Working through nanobody mutations against a bacterial core-binding domain

The target comes from a bacterial core-binding (CB) domain-containing protein. The site is a mostly helical surface with adjoining loops, where hydrophobic side chains sit among several arginines. The binder is a 116-residue nanobody (VHH).

Target sequence: MRAFRSDVLGFDAWCRGRGEQTVPARPEAIAAFLKDRGEKGAAPTWLARRKASLAKLHRLCRLPDPTVDDLVKLTLAALRREKGVAQKQAQP

Starting nanobody: QVQLVESGGGLVQPRGSLRLSCAASGFTDIILIMSWYRQAPGKEREMVSTIYLLSGYTNYSDSVKGRFTISRDNAKNTVYLHMNSLKPEDTAVYYCNAKDFGGSPWGQGTQVTVSS

A model of the two together, with the target as the first chain:
């Protein structure tokens, strides 16, 4: 429960600075959150846990799960790819 | 666990107004949502209004939009249902429901009767 609560409150704090709703969350807000944290160094496993916690939040609230949206999936996939490229010196 | 106490129900004339209250106590964590439901005789319990306490976002059933307003008093950990333009069809037992991170308790209900 502590990890889930912390993940929800962390996303809530991020949303407050941007005029977004923590719940129901827009897929665009979740994607932007993951991108922002990923660009600031969050590991893919960290990002995946936050996505899972937001999915659980919506399930608890009896709302459709916004994290299944392709925008969220593609954002997370792109962040995983970027971190792999950064470990292997990428070429144009 | 969260305990919910509804109050403010009663007998009211058509086109009248009424304010229901739901006071939450006994919880150890943040309440995520609070909702009003109602159940008329012979009908299933239906959602009336919900407030998402982290964001302040509100939602209403079509049958009450424009007539009912859900609000909260952060200082008292209480939500209200402001019911205006009441109709005989609004006659029901009104229930408060809350969800925190661990559970989803219900109140005992308060009767609203719109006489016509």
């Amino acid at each position: 429960m502590r990890a889930f609560r912390s993940d929800v409150l962390g996303f809530d704090a991020w949303c407050r600075g941007r005029g977004e709703q923590t719940v129901p969350a827009r897929p665009e807000a979740i994607a932007a959150f993951l991108k922002d944290r990923g660009e600031k160094g969050a590991a893919p496993t960290w990002l995946a846990r936050r996505k899972a916690s937001l999915a659980k939040l919506h399930r608890l609230c009896r709302l459709p799960d916004p994290t299944v949206d392709d925008l969220v999936k593609l954002t997370l996939a792109a962040l995983r790819r970027e971190k792999g490229v950064a470990q292997k010196q990428a070429q144009p | 666990q969260v305990q919910l106490v509804e109050s403010g129900g009663g007998l009211v004339q058509p086109r009248g107004s009424l304010r229901l209250s739901c006071a939450a106590s006994g919880f150890t964590d943040i309440i995520l949502i609070m909702s009003w439901y109602r159940q008329a005789p012979g009908k299933e319990r239906e959602m009336v209004s919900t407030i998402y306490l982290l964001s302040g976002y509100t939602n209403y059933s079509d049958s009450v939009k424009g007539r009912f307003t859900i609000s909260r008093d952060n200082a008292k950990n209480t939500v209200y249902l402001h019911m205006n333009s009441l109709k005989p069809e609004d006659t029901a037992v009104y229930y408060c429901n809350a969800k925190d991170f661990g559970g989803s308790p219900w109140g005992q209900g308060t009767q609203v009767t719109v006489s016509s």

All structures and binding effects here come from computer prediction, not from laboratory measurement. Numbering runs sequentially along each chain, without an antibody scheme. Mutations always refer to the nanobody, and the residues they contact belong to the target. Each trial is built on and compared with the template, meaning the best design up to that point.

1. L32M + S55L + S104D. Binder Leu32 in CDR1 packs against target Leu57. Ser55 in CDR2 rests on Gln21 and hydrogen bonds to the Val23 backbone, while Ser104 in CDR3 has no steady partner. This variant shows greatly reduced predicted binding, and no reliable pose emerges. Leucine has no hydroxyl to offer the target backbone, which may matter, but the mutations cannot be judged separately.

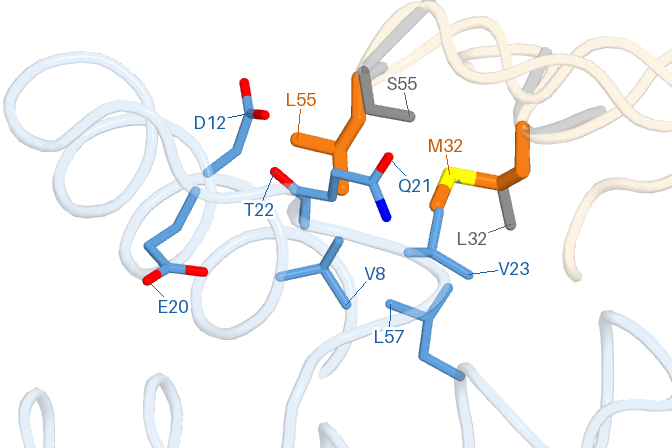
S55L and L32M near target Gln21, Val23 and Leu57, with old side chains gray, new ones orange and target residues blue. The close-ups each come from a single predicted structure, whose polar contacts are dashed; the text goes by what most predictions agree on, which may be fewer bonds.

2. I33L + Y52R + Y57H. Binder Ile33 grazes target Cys61, Tyr52 lies against Val23 and Leu63, and Tyr57 covers Gln21 and Pro24. With these in place, the binder is predicted to fall far below the template. Its placement becomes uncertain, possibly because arginine brings a charge to a hydrophobic patch.

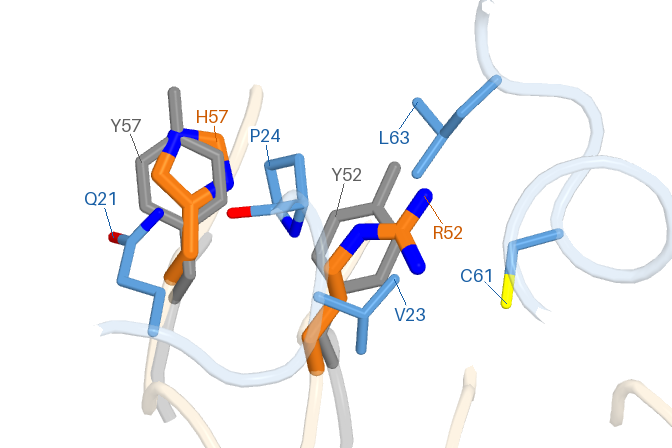
Y52R and Y57H beside target Gln21, Val23, Pro24 and Leu63.

3. L32Y + Y52K + S55L. The original residues touch target Leu57, the Val23/Leu63 patch, and Gln21 and the Val23 backbone, respectively. Once the mutations are introduced, the modelled interaction weakens sharply. There is no dependable complex to inspect, though a charge at 52 and the loss of the Ser55 hydroxyl are both recurring suspects.

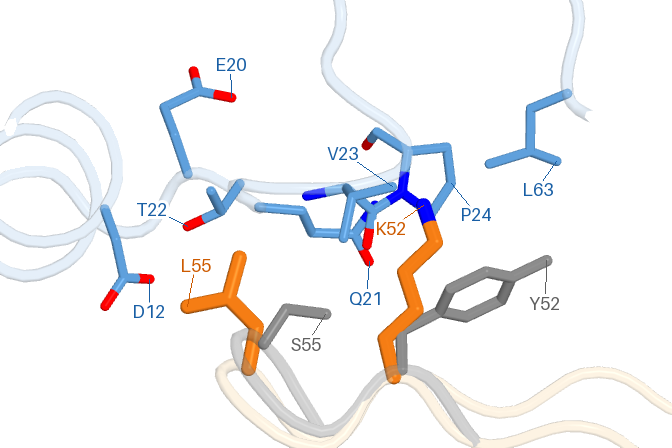
S55L and Y52K with target Gln21, Val23 and Leu63.

4. D29Q + L32V + K99L. Binder Asp29 forms a salt bridge with target Arg5, and Leu32 touches Leu57. Lys99 packs on Leu60, close to the like-charged Arg62. The variant shows much poorer computed binding and has no settled pose. Removing the repulsion at 99 may not make up for a lost salt bridge and a shorter side chain at 32.

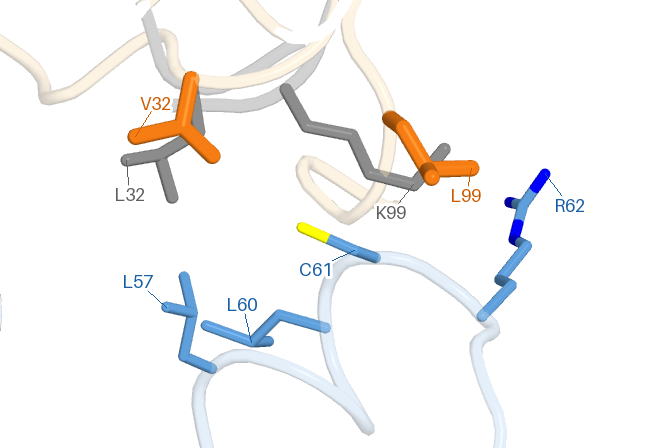
K99L and L32V near target Leu57, Leu60 and Arg62.

5. I30Q + L54S + Y57N. Binder Ile30 contacts target Leu9. Leu54 lies against Asp12 and Thr22, its backbone hydrogen bonding to Arg16, and Tyr57 sits on Gln21 and Pro24. With this set, the binder badly underperforms the template in the prediction. No convincing pose remains, plausibly because every replacement trades nonpolar packing surface for a polar group.

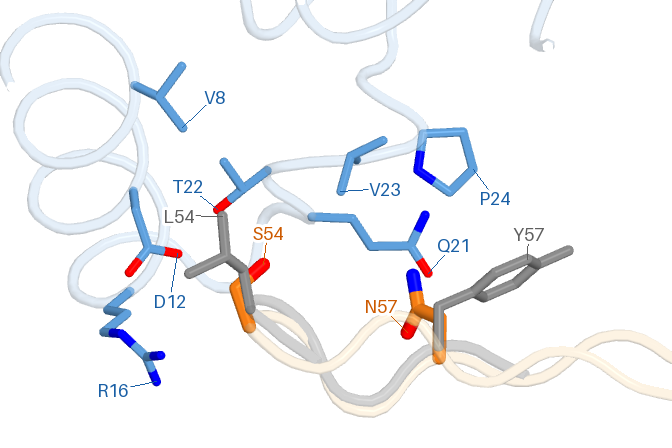
L54S and Y57N around target Asp12, Arg16, Gln21 and Pro24.

6. L32I. Binder Leu32 packs against target Leu57. After the swap, the predicted interaction stays about the same, so the template is kept. Ile32 only brushes Leu57, and the Leu54 backbone bond to Arg16 disappears, but binder Asp29 now packs on Arg5 and Phe101 on Leu9. These gains and losses seem to cancel.

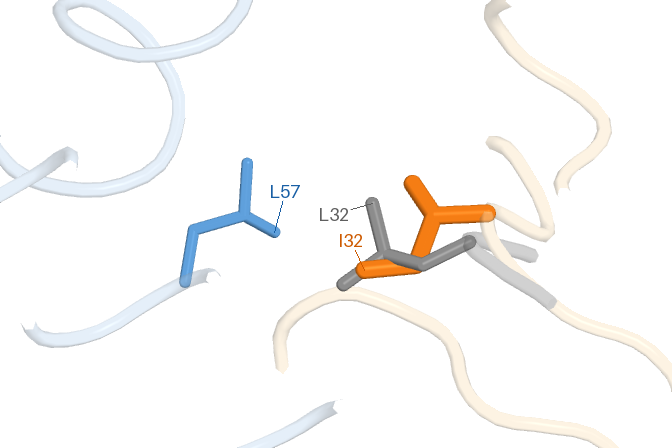
L32I next to target Leu57.

7. Y57L. Binder Tyr57 rests on target Gln21 and Pro24. The Y57L variant shows far weaker predicted binding, with no trustworthy pose. Leucine's shape may suit this surface poorly in this template, and hydrophobicity alone is apparently not enough.

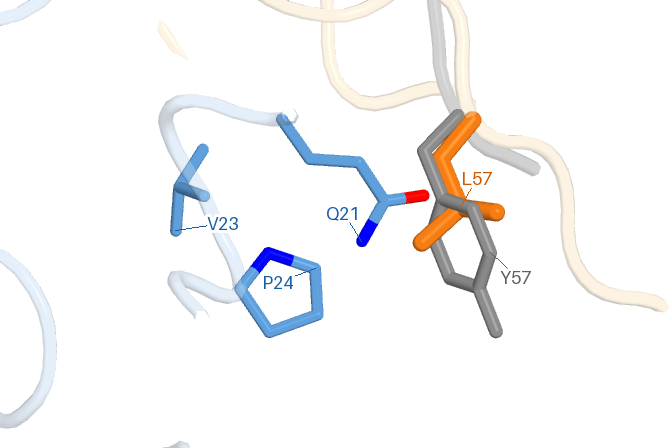
Y57L beside target Gln21, Val23 and Pro24.

8. F101Y. Binder Phe101 in CDR3 packs among target Met1, Phe4, Arg5 and Val8. With tyrosine in place, the binder is predicted to trail the template by a wide margin. It cannot be placed reliably. Perhaps the added hydroxyl is hard to accommodate where the present loop holds the ring.

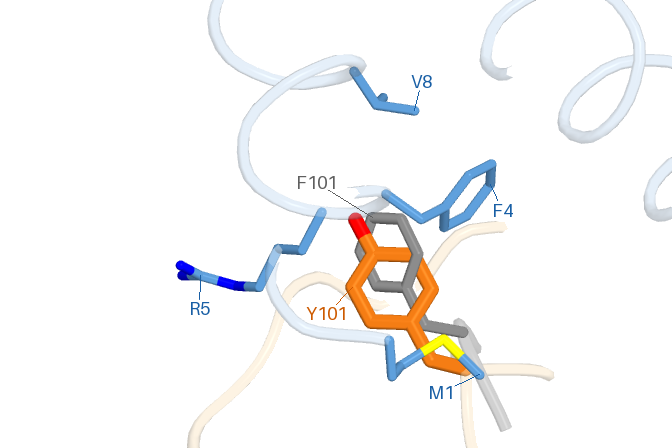
F101Y among target Met1, Phe4, Arg5 and Val8.

9. I30Y + I33M + Y52E. Binder Ile30 touches target Leu9, Ile33 skims Cys61, and Tyr52 covers Val23 and Leu63. Once these go in, the computed interaction weakens greatly and the pose is left unresolved. Variants with either charge at 52 have now fared badly, consistent with a nonpolar patch, though other mutations always accompany it.

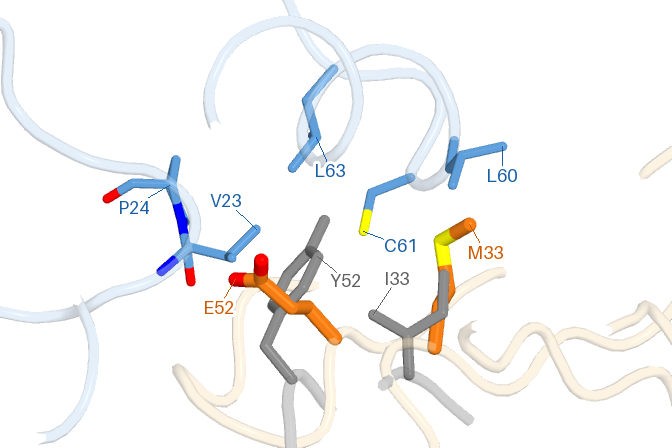
Y52E and I33M near target Val23, Cys61 and Leu63.

10. Y57V + K99R + S104D. Binder Tyr57 contacts target Gln21 and Pro24, Lys99 lies on Leu60 near Arg62, and Ser104 has no stable contact. The variant shows improved predicted binding and becomes the template. Val57 keeps the tyrosine's partners, so a ring is not essential there. Arg99 still packs on Leu60 and adds a hydrogen bond to its backbone, despite staying near Arg62. Asp104 forms a salt bridge with Arg62, which also gains a hydrogen bond from binder Asn97. This polar network is a likely source of the gain, although no mutation is isolated.

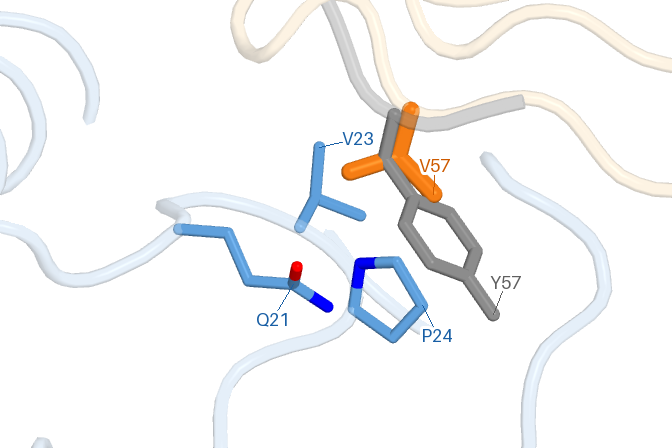
Y57V against target Gln21, Val23 and Pro24.

11. S55Y + F101Y + D104Y. Binder Ser55 touches target Gln21 and bonds to the Val23 backbone, Phe101 packs on Phe4, Arg5 and Val8, and Asp104 pairs with Arg62. Carrying these tyrosines, the binder is expected to perform far worse than the template. No credible pose is found. Losing the salt bridge while adding bulk at 55 could be responsible, as could the hydroxyl at 101.

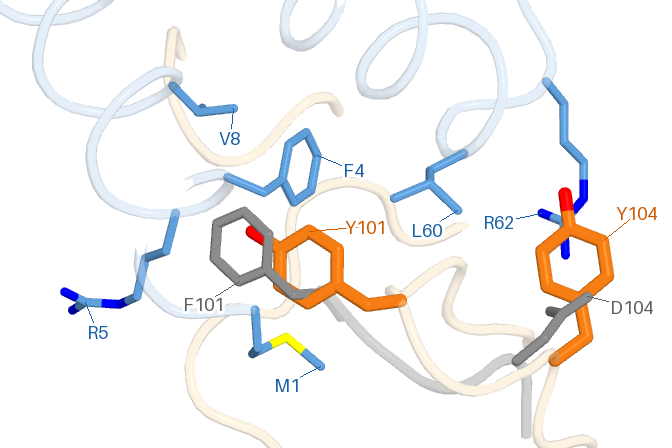
F101Y and D104Y near target Phe4, Arg5, Val8 and Arg62.

12. G103S. Binder Gly103 in CDR3 makes no lasting contact with the target. Once serine is introduced, the predicted interaction strengthens, and the mutation is carried forward. Ser103 has no steady partner either, so contacts do not explain the gain. Replacing a flexible glycine might help the loop hold its shape.

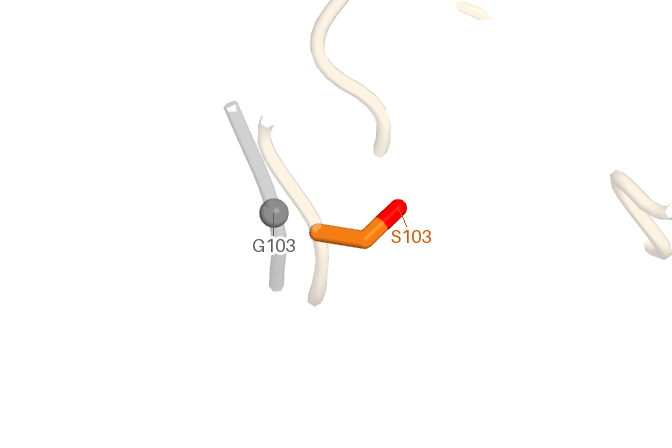
G103S, with no target residue close enough to be drawn.

13. L53I + F101Y + G102D. Binder Leu53 has no steady contact, Phe101 packs on target Met1, Phe4, Arg5 and Val8, and Gly102 just reaches Met1. The variant shows better computed binding, and all three mutations enter the template. Ile53 still lacks a partner, Tyr101 now lies against Arg2, Phe4 and Lys56, and Asp102 forms a salt bridge with Arg2. Binder Leu32 adds packing on Phe4 and Leu60, and Ser55 on Val23, while Asp29 stops packing on Arg5. F101Y alone fared badly in trial 8, so context matters: the altered loop may give the hydroxyl more polar surroundings.

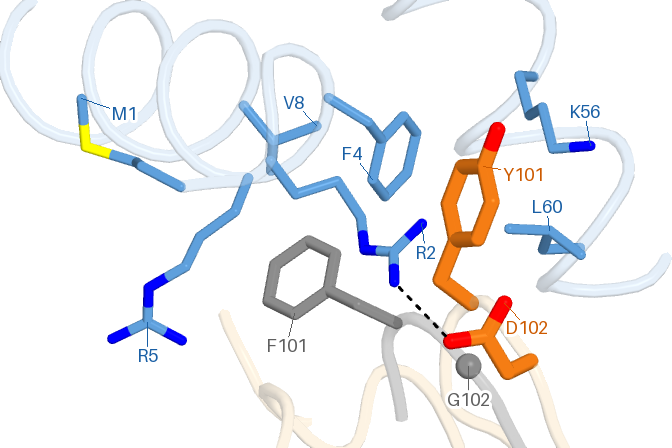
F101Y and G102D with target Arg2, Phe4 and Lys56.

14. I30G + I33N + S35E. Binder Ile30 lightly touches target Arg5 and Leu9, Ile33 packs on Cys61, and Ser35 grazes Arg62. With these in place, the binder falls well behind the template in the prediction. Gly30 loses contact, Asn33 stays on Cys61, and Glu35 makes a salt bridge with Arg62. Smaller contacts appear with Arg5 and Met1, but the Leu32, Ser55 and Tyr101 packing on target Phe4, Val23 and Arg2, respectively, is lost. An extra salt bridge apparently cannot compensate for disturbed packing.

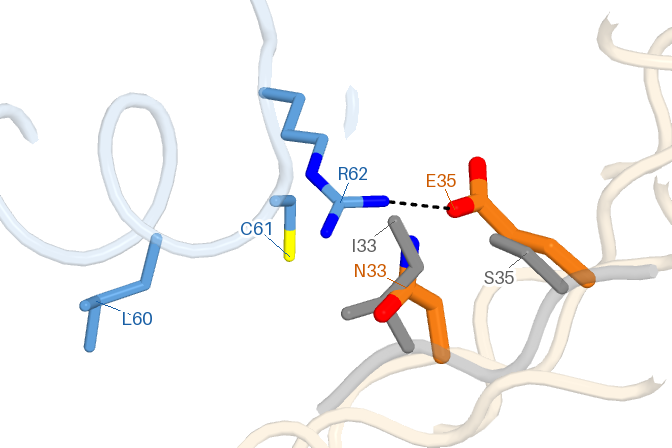
I33N and S35E beside target Leu60, Cys61 and Arg62.

15. S55R + Y101L + D104N. Binder Ser55 packs on target Val23 and bonds to its backbone, Tyr101 contacts Arg2, Phe4 and Lys56, and Asp104 pairs with Arg62. After these changes, the modelled interaction weakens considerably. Arg55 leaves Val23, hydrogen bonds to Thr22 and the Glu20 backbone, and packs against Gln21, Thr22 and the like-charged Arg16. Binder Leu54 takes over from Tyr52 on Val23. Leu101 keeps the tyrosine's partners, while Asn104 holds Arg62 by only a hydrogen bond. Added repulsion and a lost charge pair probably outweigh the new contacts.

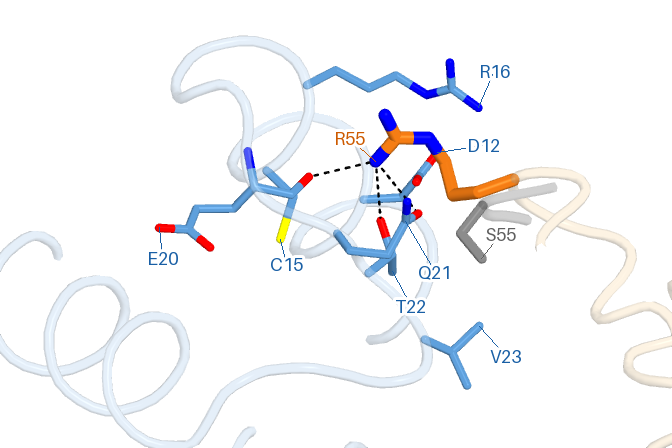
S55R near target Arg16, Glu20, Thr22 and Val23.

16. D29Q + I33E + L54Y. Binder Asp29 now makes salt bridges with target Arg2 and Arg5, Ile33 sits on Cys61, and the Leu54 backbone bonds to Arg16. The variant shows severely reduced predicted binding, without a well-defined pose. Neutralizing 29 and placing a charge against Cys61 are both plausible costs.

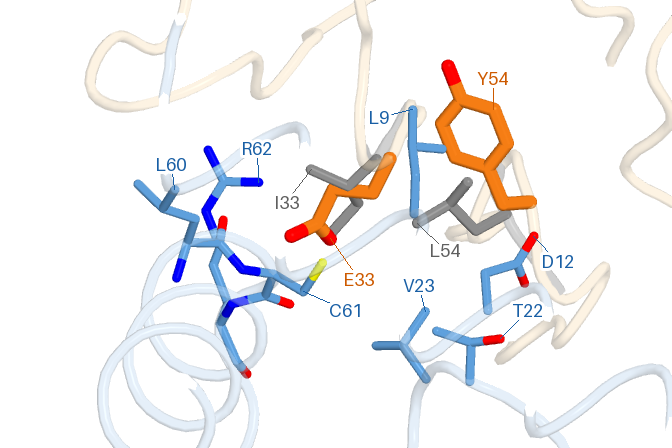
L54Y and I33E near target Asp12, Thr22 and Cys61.

17. L54F + N97L + D102N. Binder Leu54 bonds through its backbone to target Arg16, Asn97 hydrogen bonds to Arg62, and Asp102 pairs with Arg2. With this combination, the binder is computed to do far worse than the template. Its position is uncertain, perhaps because the mutations at 97 and 102 undercut the hold on arginines at opposite ends of the target sequence's binding region.

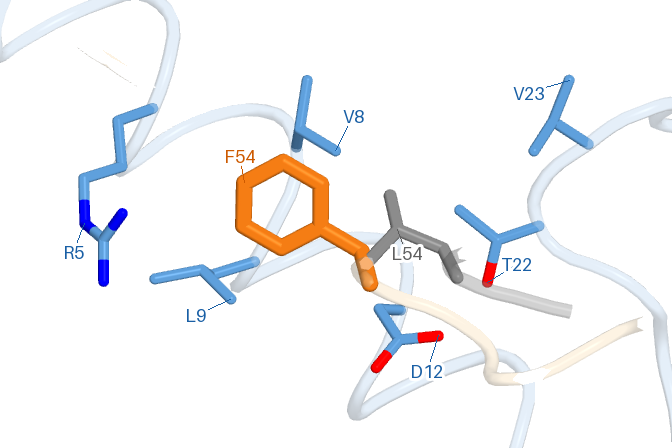
L54F among target Val8, Leu9, Asp12 and Thr22.

18. L54K + V57I + D104S. Binder Leu54 has its backbone bond to target Arg16, Val57 packs on Gln21 and Pro24, and Asp104 pairs with Arg62. Once these are introduced, the predicted interaction weakens drastically, and no firm pose results. Serine cannot maintain the salt bridge, and lysine may be repelled by Arg16.

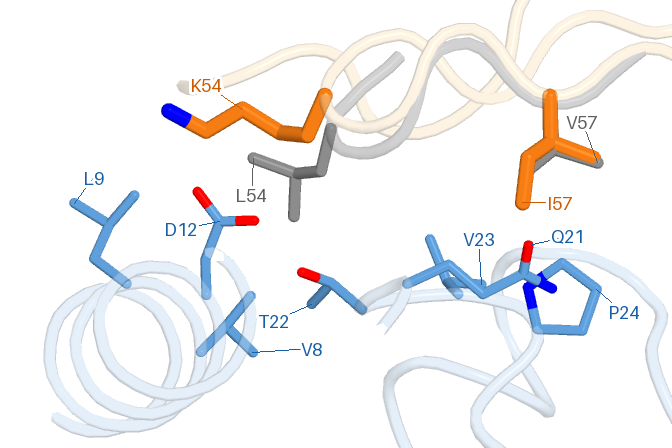
L54K and V57I near target Asp12, Gln21 and Pro24.

19. L32I + Y52W + Y101M. Binder Leu32 packs on target Phe4, Leu57 and Leu60, Tyr52 on Val23, Pro24, Cys61 and Leu63, and Tyr101 on Arg2, Phe4 and Lys56. The variant shows much lower predicted binding and no reliable pose. All the replacements can pack hydrophobically, so shape may be the problem. L32I was neutral in trial 6, but Leu32 has since gained partners.

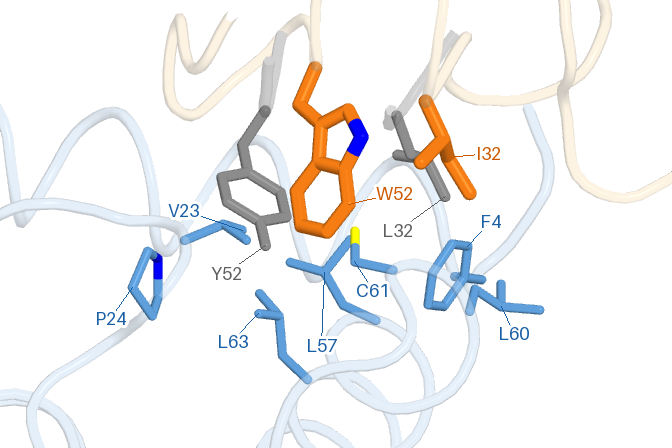
Y52W and L32I around target Phe4, Val23, Leu57 and Leu63.

The best design overall is the one from trial 13, carrying L53I + Y57V + K99R + F101Y + G102D + G103S + S104D. It is predicted to bind far better than the starting nanobody, with a confidently modelled interface.

Final nanobody: QVQLVESGGGLVQPRGSLRLSCAASGFTDIILIMSWYRQAPGKEREMVSTIYILSGVTNYSDSVKGRFTISRDNAKNTVYLHMNSLKPEDTAVYYCNARDYDSDPWGQGTQVTVSS

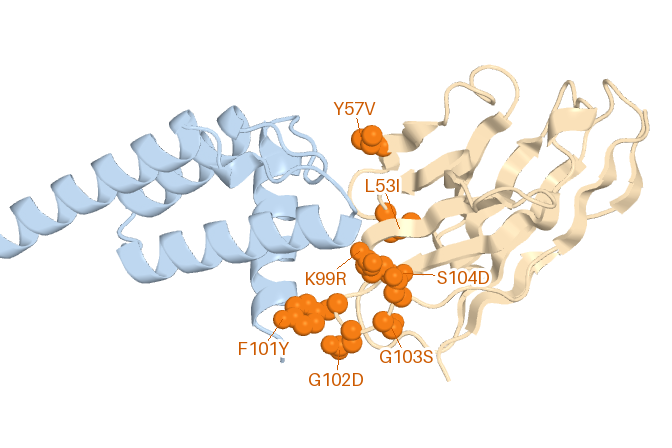
The final complex, with the target pale blue, the binder pale orange and side chains that differ from the start as orange spheres.

So what does this target want? The predictions favor well-fitted nonpolar side chains in the middle of the site. Binder Leu32 covers target Phe4, Leu57 and Leu60, Ile33 covers Cys61, and Tyr52 spans Val23, Pro24, Cys61 and Leu63. Around them, they favor acids facing the target's arginines: Asp29 with Arg2 and Arg5, Asp102 with Arg2, and Asp104 with Arg62, supported by Asn97.

In CDR2, they favor keeping Leu54 with its backbone bond to target Arg16, a small hydrogen-bonding Ser55 against Val23, and a compact Val57 on Gln21 and Pro24. In CDR3, they favor Arg99 reaching the target Leu60 backbone, serine over glycine at 103, and Tyr101 on Phe4, though only in the remodelled loop that includes Asp102.

The changes to avoid are charges at 52, bulk at 55, polar residues at 33, leucine at 57 and removal of the acids. Most of these were tried only in combination, so treat them as trends in the predictions, and recheck any mutation whose neighbors have changed.